A nanobody against arylmalonate decarboxylase

A single tryptophan lies among the leucines, glutamates and lysines of a mostly helical patch on bacterial arylmalonate decarboxylase. That patch is our site, and the binder is a nanobody. Every structure and binding outcome here is computed, with nothing measured.

Target sequence: MTEIQREYVVGWISPTNRSGGRERQLDDKLPPAIRHISLSLNFTHGTEEEFGAAMPAYESKAAELAAMNADLIIPGGAPPFMLLGFEGERQIIRGWEKKYGVPMFTSGQNHVRALRTLGVSQFVGVSYFPEKLNAVFKRYFMEAGFRVLAMEGVPVPFADVPKLPPAEIFDYIKKMFEKHRETEGVYMLGSAWKTLDIIEGLEQALNVPVVHPGPARCWETQLRLGFRQPVFGYGRLLAQMPEAAPLEA

Starting nanobody: DVQLVESGGGSVQAGGSLRLSCAASGRTSGILIMAWFRQAPGKEREFVVAIFRSTGFTSYADSVKGRFTISVDNAKDTVYLQMNSLKPEDTAVYYCAAYAISPRDGYSEIYWGLGTQVTVSS

Folding the sequences together gives this model.
Amino acid sequence: MTEIQREYVVGWISPTNRSGGRERQLDDKLPPAIRHISLSLNFTHGTEEEFGAAMPAYESKAAELAAMNADLIIPGGAPPFMLLGFEGERQIIRGWEKKYGVPMFTSGQNHVRALRTLGVSQFVGVSYFPEKLNAVFKRYFMEAGFRVLAMEGVPVPFADVPKLPPAEIFDYIKKMFEKHRETEGVYMLGSAWKTLDIIEGLEQALNVPVVHPGPARCWETQLRLGFRQPVFGYGRLLAQMPEAAPLEA
Amino acid sequence: DVQLVESGGGSVQAGGSLRLSCAASGRTSGILIMAWFRQAPGKEREFVVAIFRSTGFTSYADSVKGRFTISVDNAKDTVYLQMNSLKPEDTAVYYCAAYAISPRDGYSEIYWGLGTQVTVSS
């Protein structure tokens, strides 16, 4: 008799009410044994107020997903956790894992792990967040042991971010790279912009790894659940499916 | 494990200022976020401001931004809320809160003070 493959449930905590087709665009490329459920926070604008009030709401959703028997919980949205600092984020996630009995990783921890696994120790980062938040993101990665050569936001209002043509984002990243030739990789932060289709082209043009939230999440999700199915077209991380580097520096 | 004691509430005329204090005691090393909330009669408790201890990042509700300033004295485990240009709409009980991880068992908890009354008259 053929044994039935075990199914796994991944619980995603989405920052926004707009269920993120964009932030989860790669989920259907994962092994079919991995099923997804999502709970939303009500972030509408990604404001300081929303981030400052976020932790109790994130914990409440993590508890709900644990009660639904999730095998893995992924609190989505890097900024609210990065505000805690690298060590504060680690402490809170270990606390939730112990309290609720389910493995978890944040976007920040995922991105750190992806960068280290690809051999990146110094990088340029791009986001669509204001300078005040980018300074916190820079400090976060510095605490994680990286040399952050630049951490910049594209110069458009947040409301216009979804409208940015991918080619303009590509050109912005190329200009950042050219100012910092010693960079070992490019880091992209945020899922509100149309960036999945430029990852491979950026890696080819710049000849360094590009860490993007979508492929990074799919890579770590697979490894955590015991899968290593390559996915092509989204950069070397997901195409090669390397073993994860440790989170500790 | 954490006790929070607010002080500095009182009555003031519109346009005036008050300074609230929140002293934390007990197992304070696990505190990650200190915050102020407020509750007016007949309304839900609402967020006012938070400070993230590790990064120093501060986050304000839109209704108080530019008028209120949070600060911290880490040596005393005390946070302050400077409230300027007070309006009658700021009348509420102000609660200090701390989101913390216990170093003993790693569990997260939110701790609340008992609150301090702020009254702003026209």

Numbering runs sequentially along each chain, without an antibody scheme. Each step alters the running best, initially the starting nanobody, and substitutions always belong to the binder.

Q: Does predicted binding rise after p.Gly106Thr in CDR3?

A: No, it falls. The glycine only grazes target Gly95, and threonine adds just glancing contact with target Lys98 and Lys99. The branched side chain may restrict the loop while gaining little in return. The starting design stays.

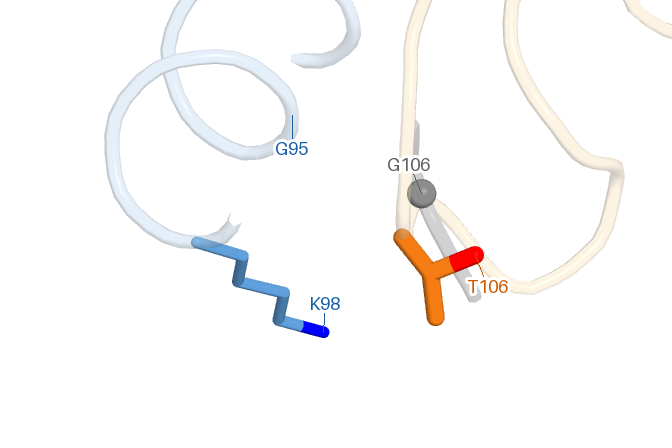
The p.Gly106Thr substitution beside target Gly95 and Lys98, with the old side chain gray, the new one orange and target residues blue. Each close-up shows one of several predicted models, with close polar atoms joined by dashes; the description keeps to bonds found in a majority of the models.

Q: True or false: pairing p.Ile101Gly with p.Tyr107Arg in CDR3 would outperform the running best in predicted binding?

A: False, it would underperform badly, with no reliable pose. Binder Ile101 rests on target Ile92, and binder Tyr107 lies against target Lys98 and Lys99. Glycine removes a hydrophobic side chain, while arginine brings positive charge toward lysines. Either could be responsible, and neither is kept.

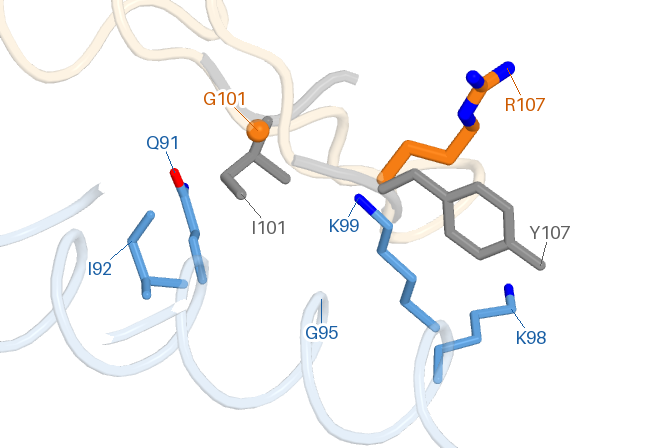
The p.Ile101Gly and p.Tyr107Arg substitutions with target Gln91, Ile92, Gly95, Lys98 and Lys99.

Q: How do p.Phe57Leu in CDR2 and p.Tyr107Leu in CDR3 together change affinity?

A: They probably lower it sharply, and the computed placement becomes uncertain. Binder Phe57 nestles among target Glu48, Leu83, Lys132, Leu133 and Val136, while binder Tyr107 leans on the lysine pair. Leucine is hydrophobic but lacks a ring's broad face, which may matter at either position. Both are dropped.

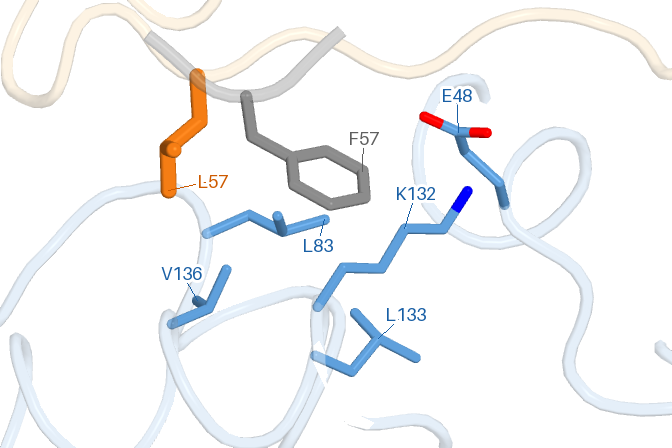
The p.Phe57Leu substitution with target Glu48, Leu83, Lys132, Leu133 and Val136.

Q: Does modelled binding rise after p.Phe57Lys alone?

A: No, it falls steeply, and no dependable pose emerges. Lysine might seem a partner for target Glu48, but the phenylalanine it replaces also covers target Leu83, Leu133 and Val136. A charge is probably costly there, especially beside target Lys132. Phenylalanine stays.

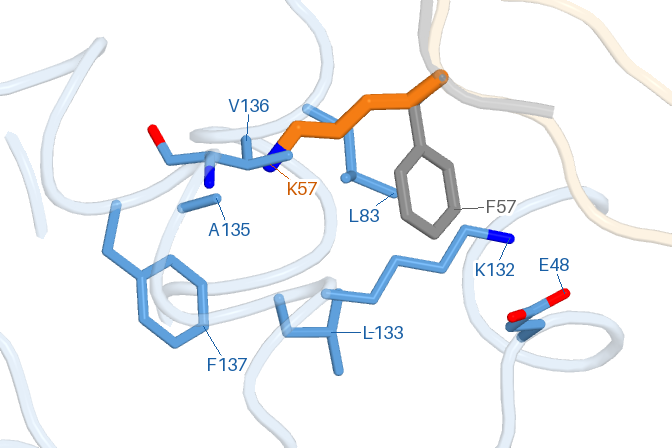
The p.Phe57Lys variant laid onto the earlier design's pose, near target Glu48, Leu83, Lys132, Leu133 and Val136.

Q: True or false: p.Phe57Arg would beat the running best in predicted binding?

A: False, it would trail far behind, without a trustworthy pose. Arginine has a flat end, but that end is charged and seeks water or hydrogen bonds. Together with the lysine result, this suggests that the patch around target Leu83 and Val136 favors a nonpolar partner. The running best is unchanged.

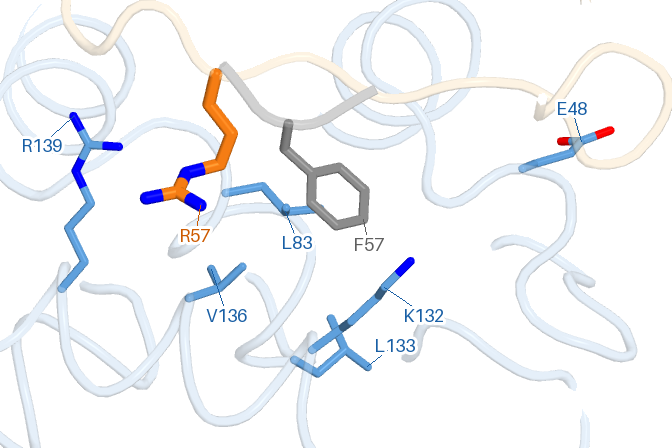
The p.Phe57Arg substitution with target Glu48, Leu83, Lys132, Leu133, Val136 and Arg139.

Q: How does p.Phe52Trp in CDR2 change affinity?

A: It probably lowers it greatly, leaving the pose in doubt. Binder Phe52 fits against target Gly52, Leu83 and Leu84. Tryptophan is also aromatic, so its larger double ring may simply be too much for the space. It is set aside.

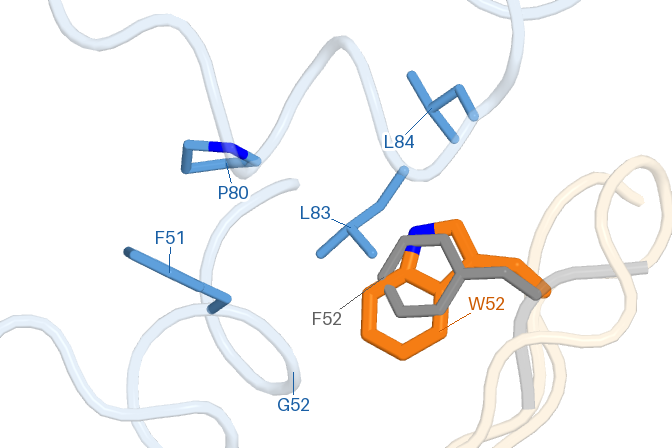
The p.Phe52Trp substitution with target Phe51, Gly52, Pro80, Leu83 and Leu84.

Q: Does computed binding rise after p.Ala50Leu in CDR2?

A: No, it drops a long way, and the nanobody has no convincing placement. Binder Ala50 just brushes target Gly52. Light contact need not mean spare room: glycine lets a helix approach closely, and leucine may push it away. Alanine remains.

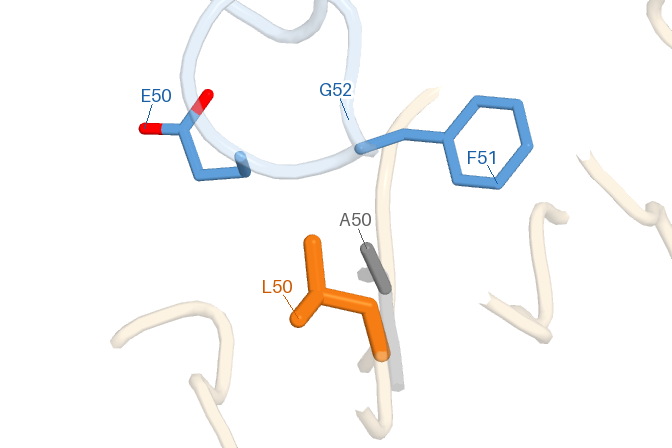
The p.Ala50Leu substitution with target Glu50, Phe51 and Gly52.

Q: True or false: p.Phe57Ser in CDR2 with p.Tyr99Lys in CDR3 would improve on the running best in modelled binding?

A: False, it would do far worse, with no reliable pose. Binder Tyr99 lies on target Met55, Pro56 and Ile92 and hydrogen bonds to target Glu59 and Trp96, the site's tryptophan. Lysine could pair with the glutamate but hardly replace the ring, and serine gives up most of binder Phe57's surface. Their effects cannot be separated, and both are discarded.

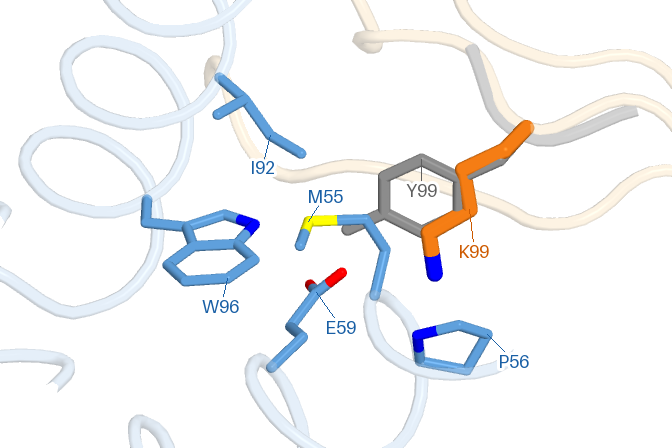
The variant carrying p.Tyr99Lys laid onto the earlier design's pose, near target Met55, Pro56, Glu59, Ile92 and Trp96.

Q: How does p.Ile110Leu in CDR3 change affinity?

A: It probably raises it. Both side chains rest on target Pro56, and binder Ser108 loses a backbone hydrogen bond to target Lys99, so the contacts do not explain the gain. Leucine's different branching may sit more comfortably. This variant becomes the running best.

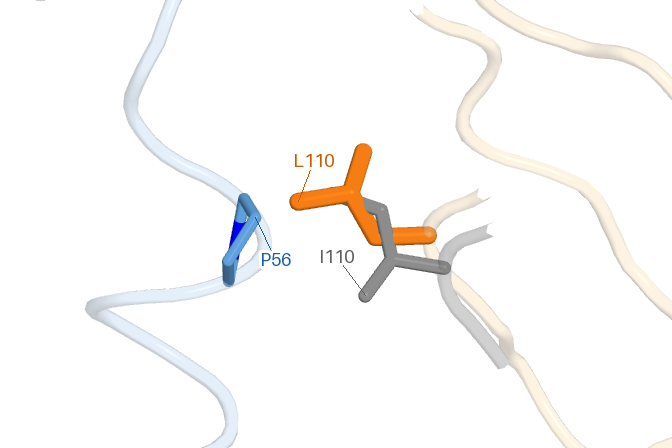
The p.Ile110Leu substitution beside target Pro56.

Q: Does predicted binding rise after p.Leu32Tyr in CDR1 together with p.Phe57Ser in CDR2?

A: No, it falls heavily, and the pose is unresolved. Binder Leu32 touches target Ile92, where tyrosine would need more room. Serine again strips away the ring that covers target Leu83, Leu133 and Val136. Either may contribute, and the running best stands.

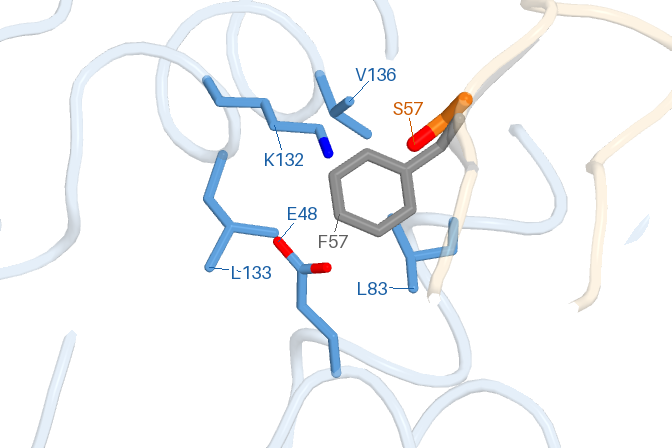
The variant carrying p.Phe57Ser laid onto the earlier design's pose, near target Glu48, Leu83, Lys132, Leu133 and Val136.

Q: True or false: p.Leu32Met in CDR1 with p.Ser54Arg in CDR2 would outperform the running best in computed binding?

A: True, by a wide margin. Methionine keeps leucine's contact with target Ile92 and also reaches target Gly88. Where serine only skims target Leu84 and Gly85, arginine lies along target Glu87 and forms a salt bridge with target Glu143. Binder Ser108 also regains its backbone bond to target Lys99. Flexible packing and complementary charge both plausibly help, though neither substitution is tested alone. Both are carried forward.

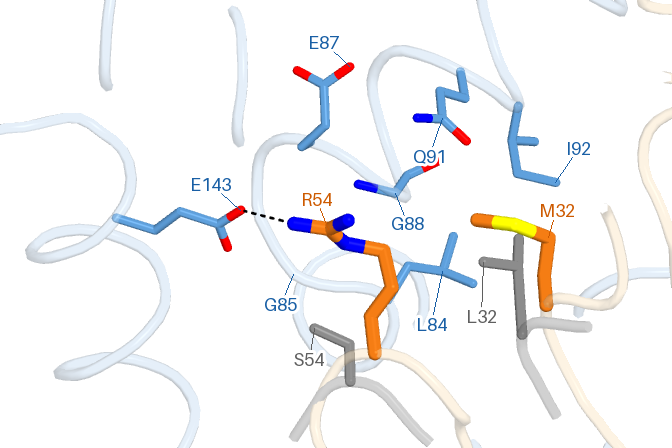
The p.Leu32Met and p.Ser54Arg substitutions with target Leu84, Gly85, Glu87, Gly88, Gln91, Ile92 and Glu143.

Q: How does p.Met32Tyr in CDR1 change affinity?

A: It probably lowers it greatly. Tyrosine still meets target Ile92, and it touches and hydrogen bonds to target Gln91, but contact with target Gly88 goes. In CDR3, binder Tyr107 leaves target Lys98 and Lys99, and the backbone bond to Lys98 moves from binder Asp105 to Arg104. The rigid ring may unsettle the fit more than the new contacts repay. Methionine stays.

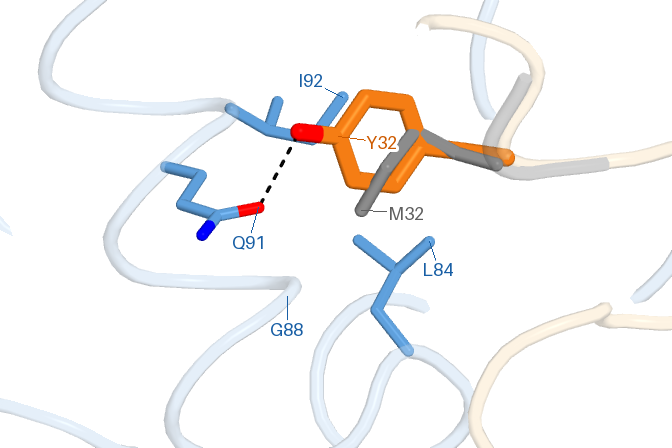
The p.Met32Tyr substitution with target Leu84, Gly88, Gln91 and Ile92.

Q: Does modelled binding rise after p.Ile101Trp in CDR3?

A: No, it falls sharply. Isoleucine sits on target Ile92, whereas tryptophan lies against target Gln91 instead. Binder Met32 loses target Gly88, and binder Tyr107 trades target Lys98 for Gly95. The bulky ring seems to give up a good hydrophobic match and disturb its neighbors. Isoleucine is retained.

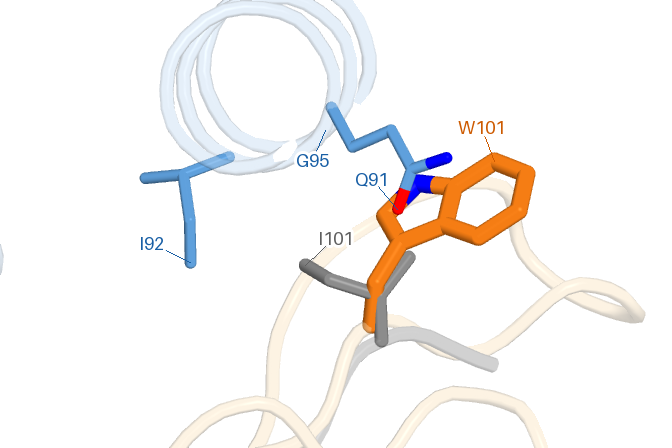
The p.Ile101Trp substitution with target Gln91, Ile92 and Gly95.

Q: True or false: p.Glu109Tyr in CDR3 would surpass the running best in predicted binding?

A: True, it would. Neither residue makes lasting contact with the target. Binder Met32 gains contact with target Gln91, while binder Ser108 loses hydrogen bonds to target Glu59, Trp96 and Lys99. These contacts offer no clear explanation, although a change in loop shape or charge is possible. The tyrosine is kept.

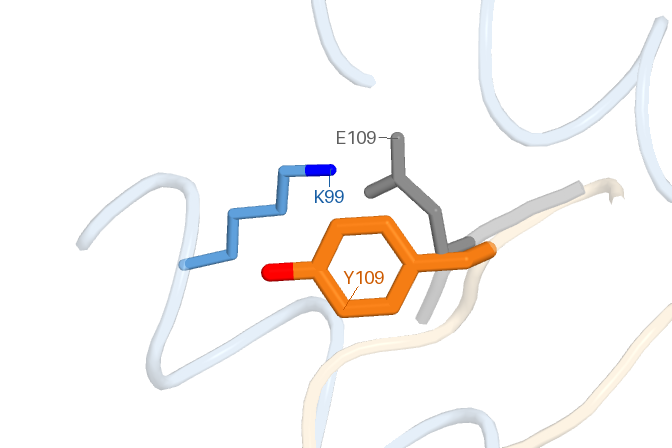
The p.Glu109Tyr substitution with target Lys99.

The best design overall carries p.Leu32Met, p.Ser54Arg, p.Glu109Tyr and p.Ile110Leu. It is predicted to bind far better than the start, and its interface is modelled with confidence.

Final nanobody: DVQLVESGGGSVQAGGSLRLSCAASGRTSGIMIMAWFRQAPGKEREFVVAIFRRTGFTSYADSVKGRFTISVDNAKDTVYLQMNSLKPEDTAVYYCAAYAISPRDGYSYLYWGLGTQVTVSS

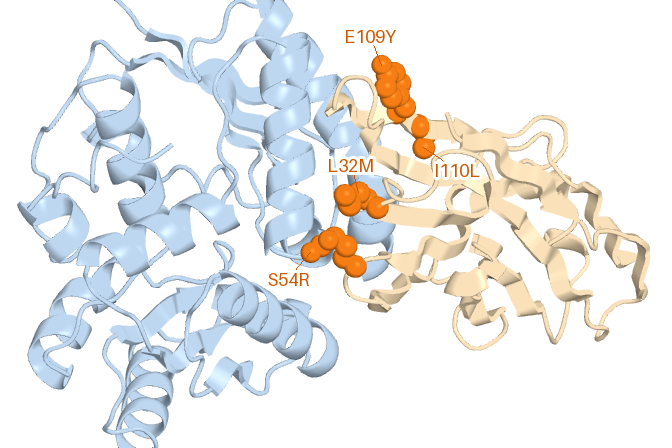
The whole final complex, with the target pale blue, the binder pale orange and side chains that differ from the start as orange spheres.

So what does this target want from a binder? The predictions favor a closely fitted hydrophobic core: binder Phe57 among target Leu83, Leu133 and Val136, binder Phe52 against target Gly52 and Leu84, and a small binder Ala50 beside it. Around target Ile92 they favor nonaromatic, nonpolar side chains, binder Met32 and Ile101. They also keep binder Tyr99, bonded to target Glu59 and Trp96, and binder Tyr107 on target Lys98 and Lys99, though those tyrosines are only replaced in paired substitutions.

At the edges, the predictions favor binder Leu110 on target Pro56 and, alongside Met32, binder Arg54 reaching target Glu143. Binder Tyr109 is preferred for reasons that remain unclear. They disfavor positive charge at binder position 57, threonine for binder Gly106, and added bulk at binder positions 32, 50, 52 and 101 in the forms tried.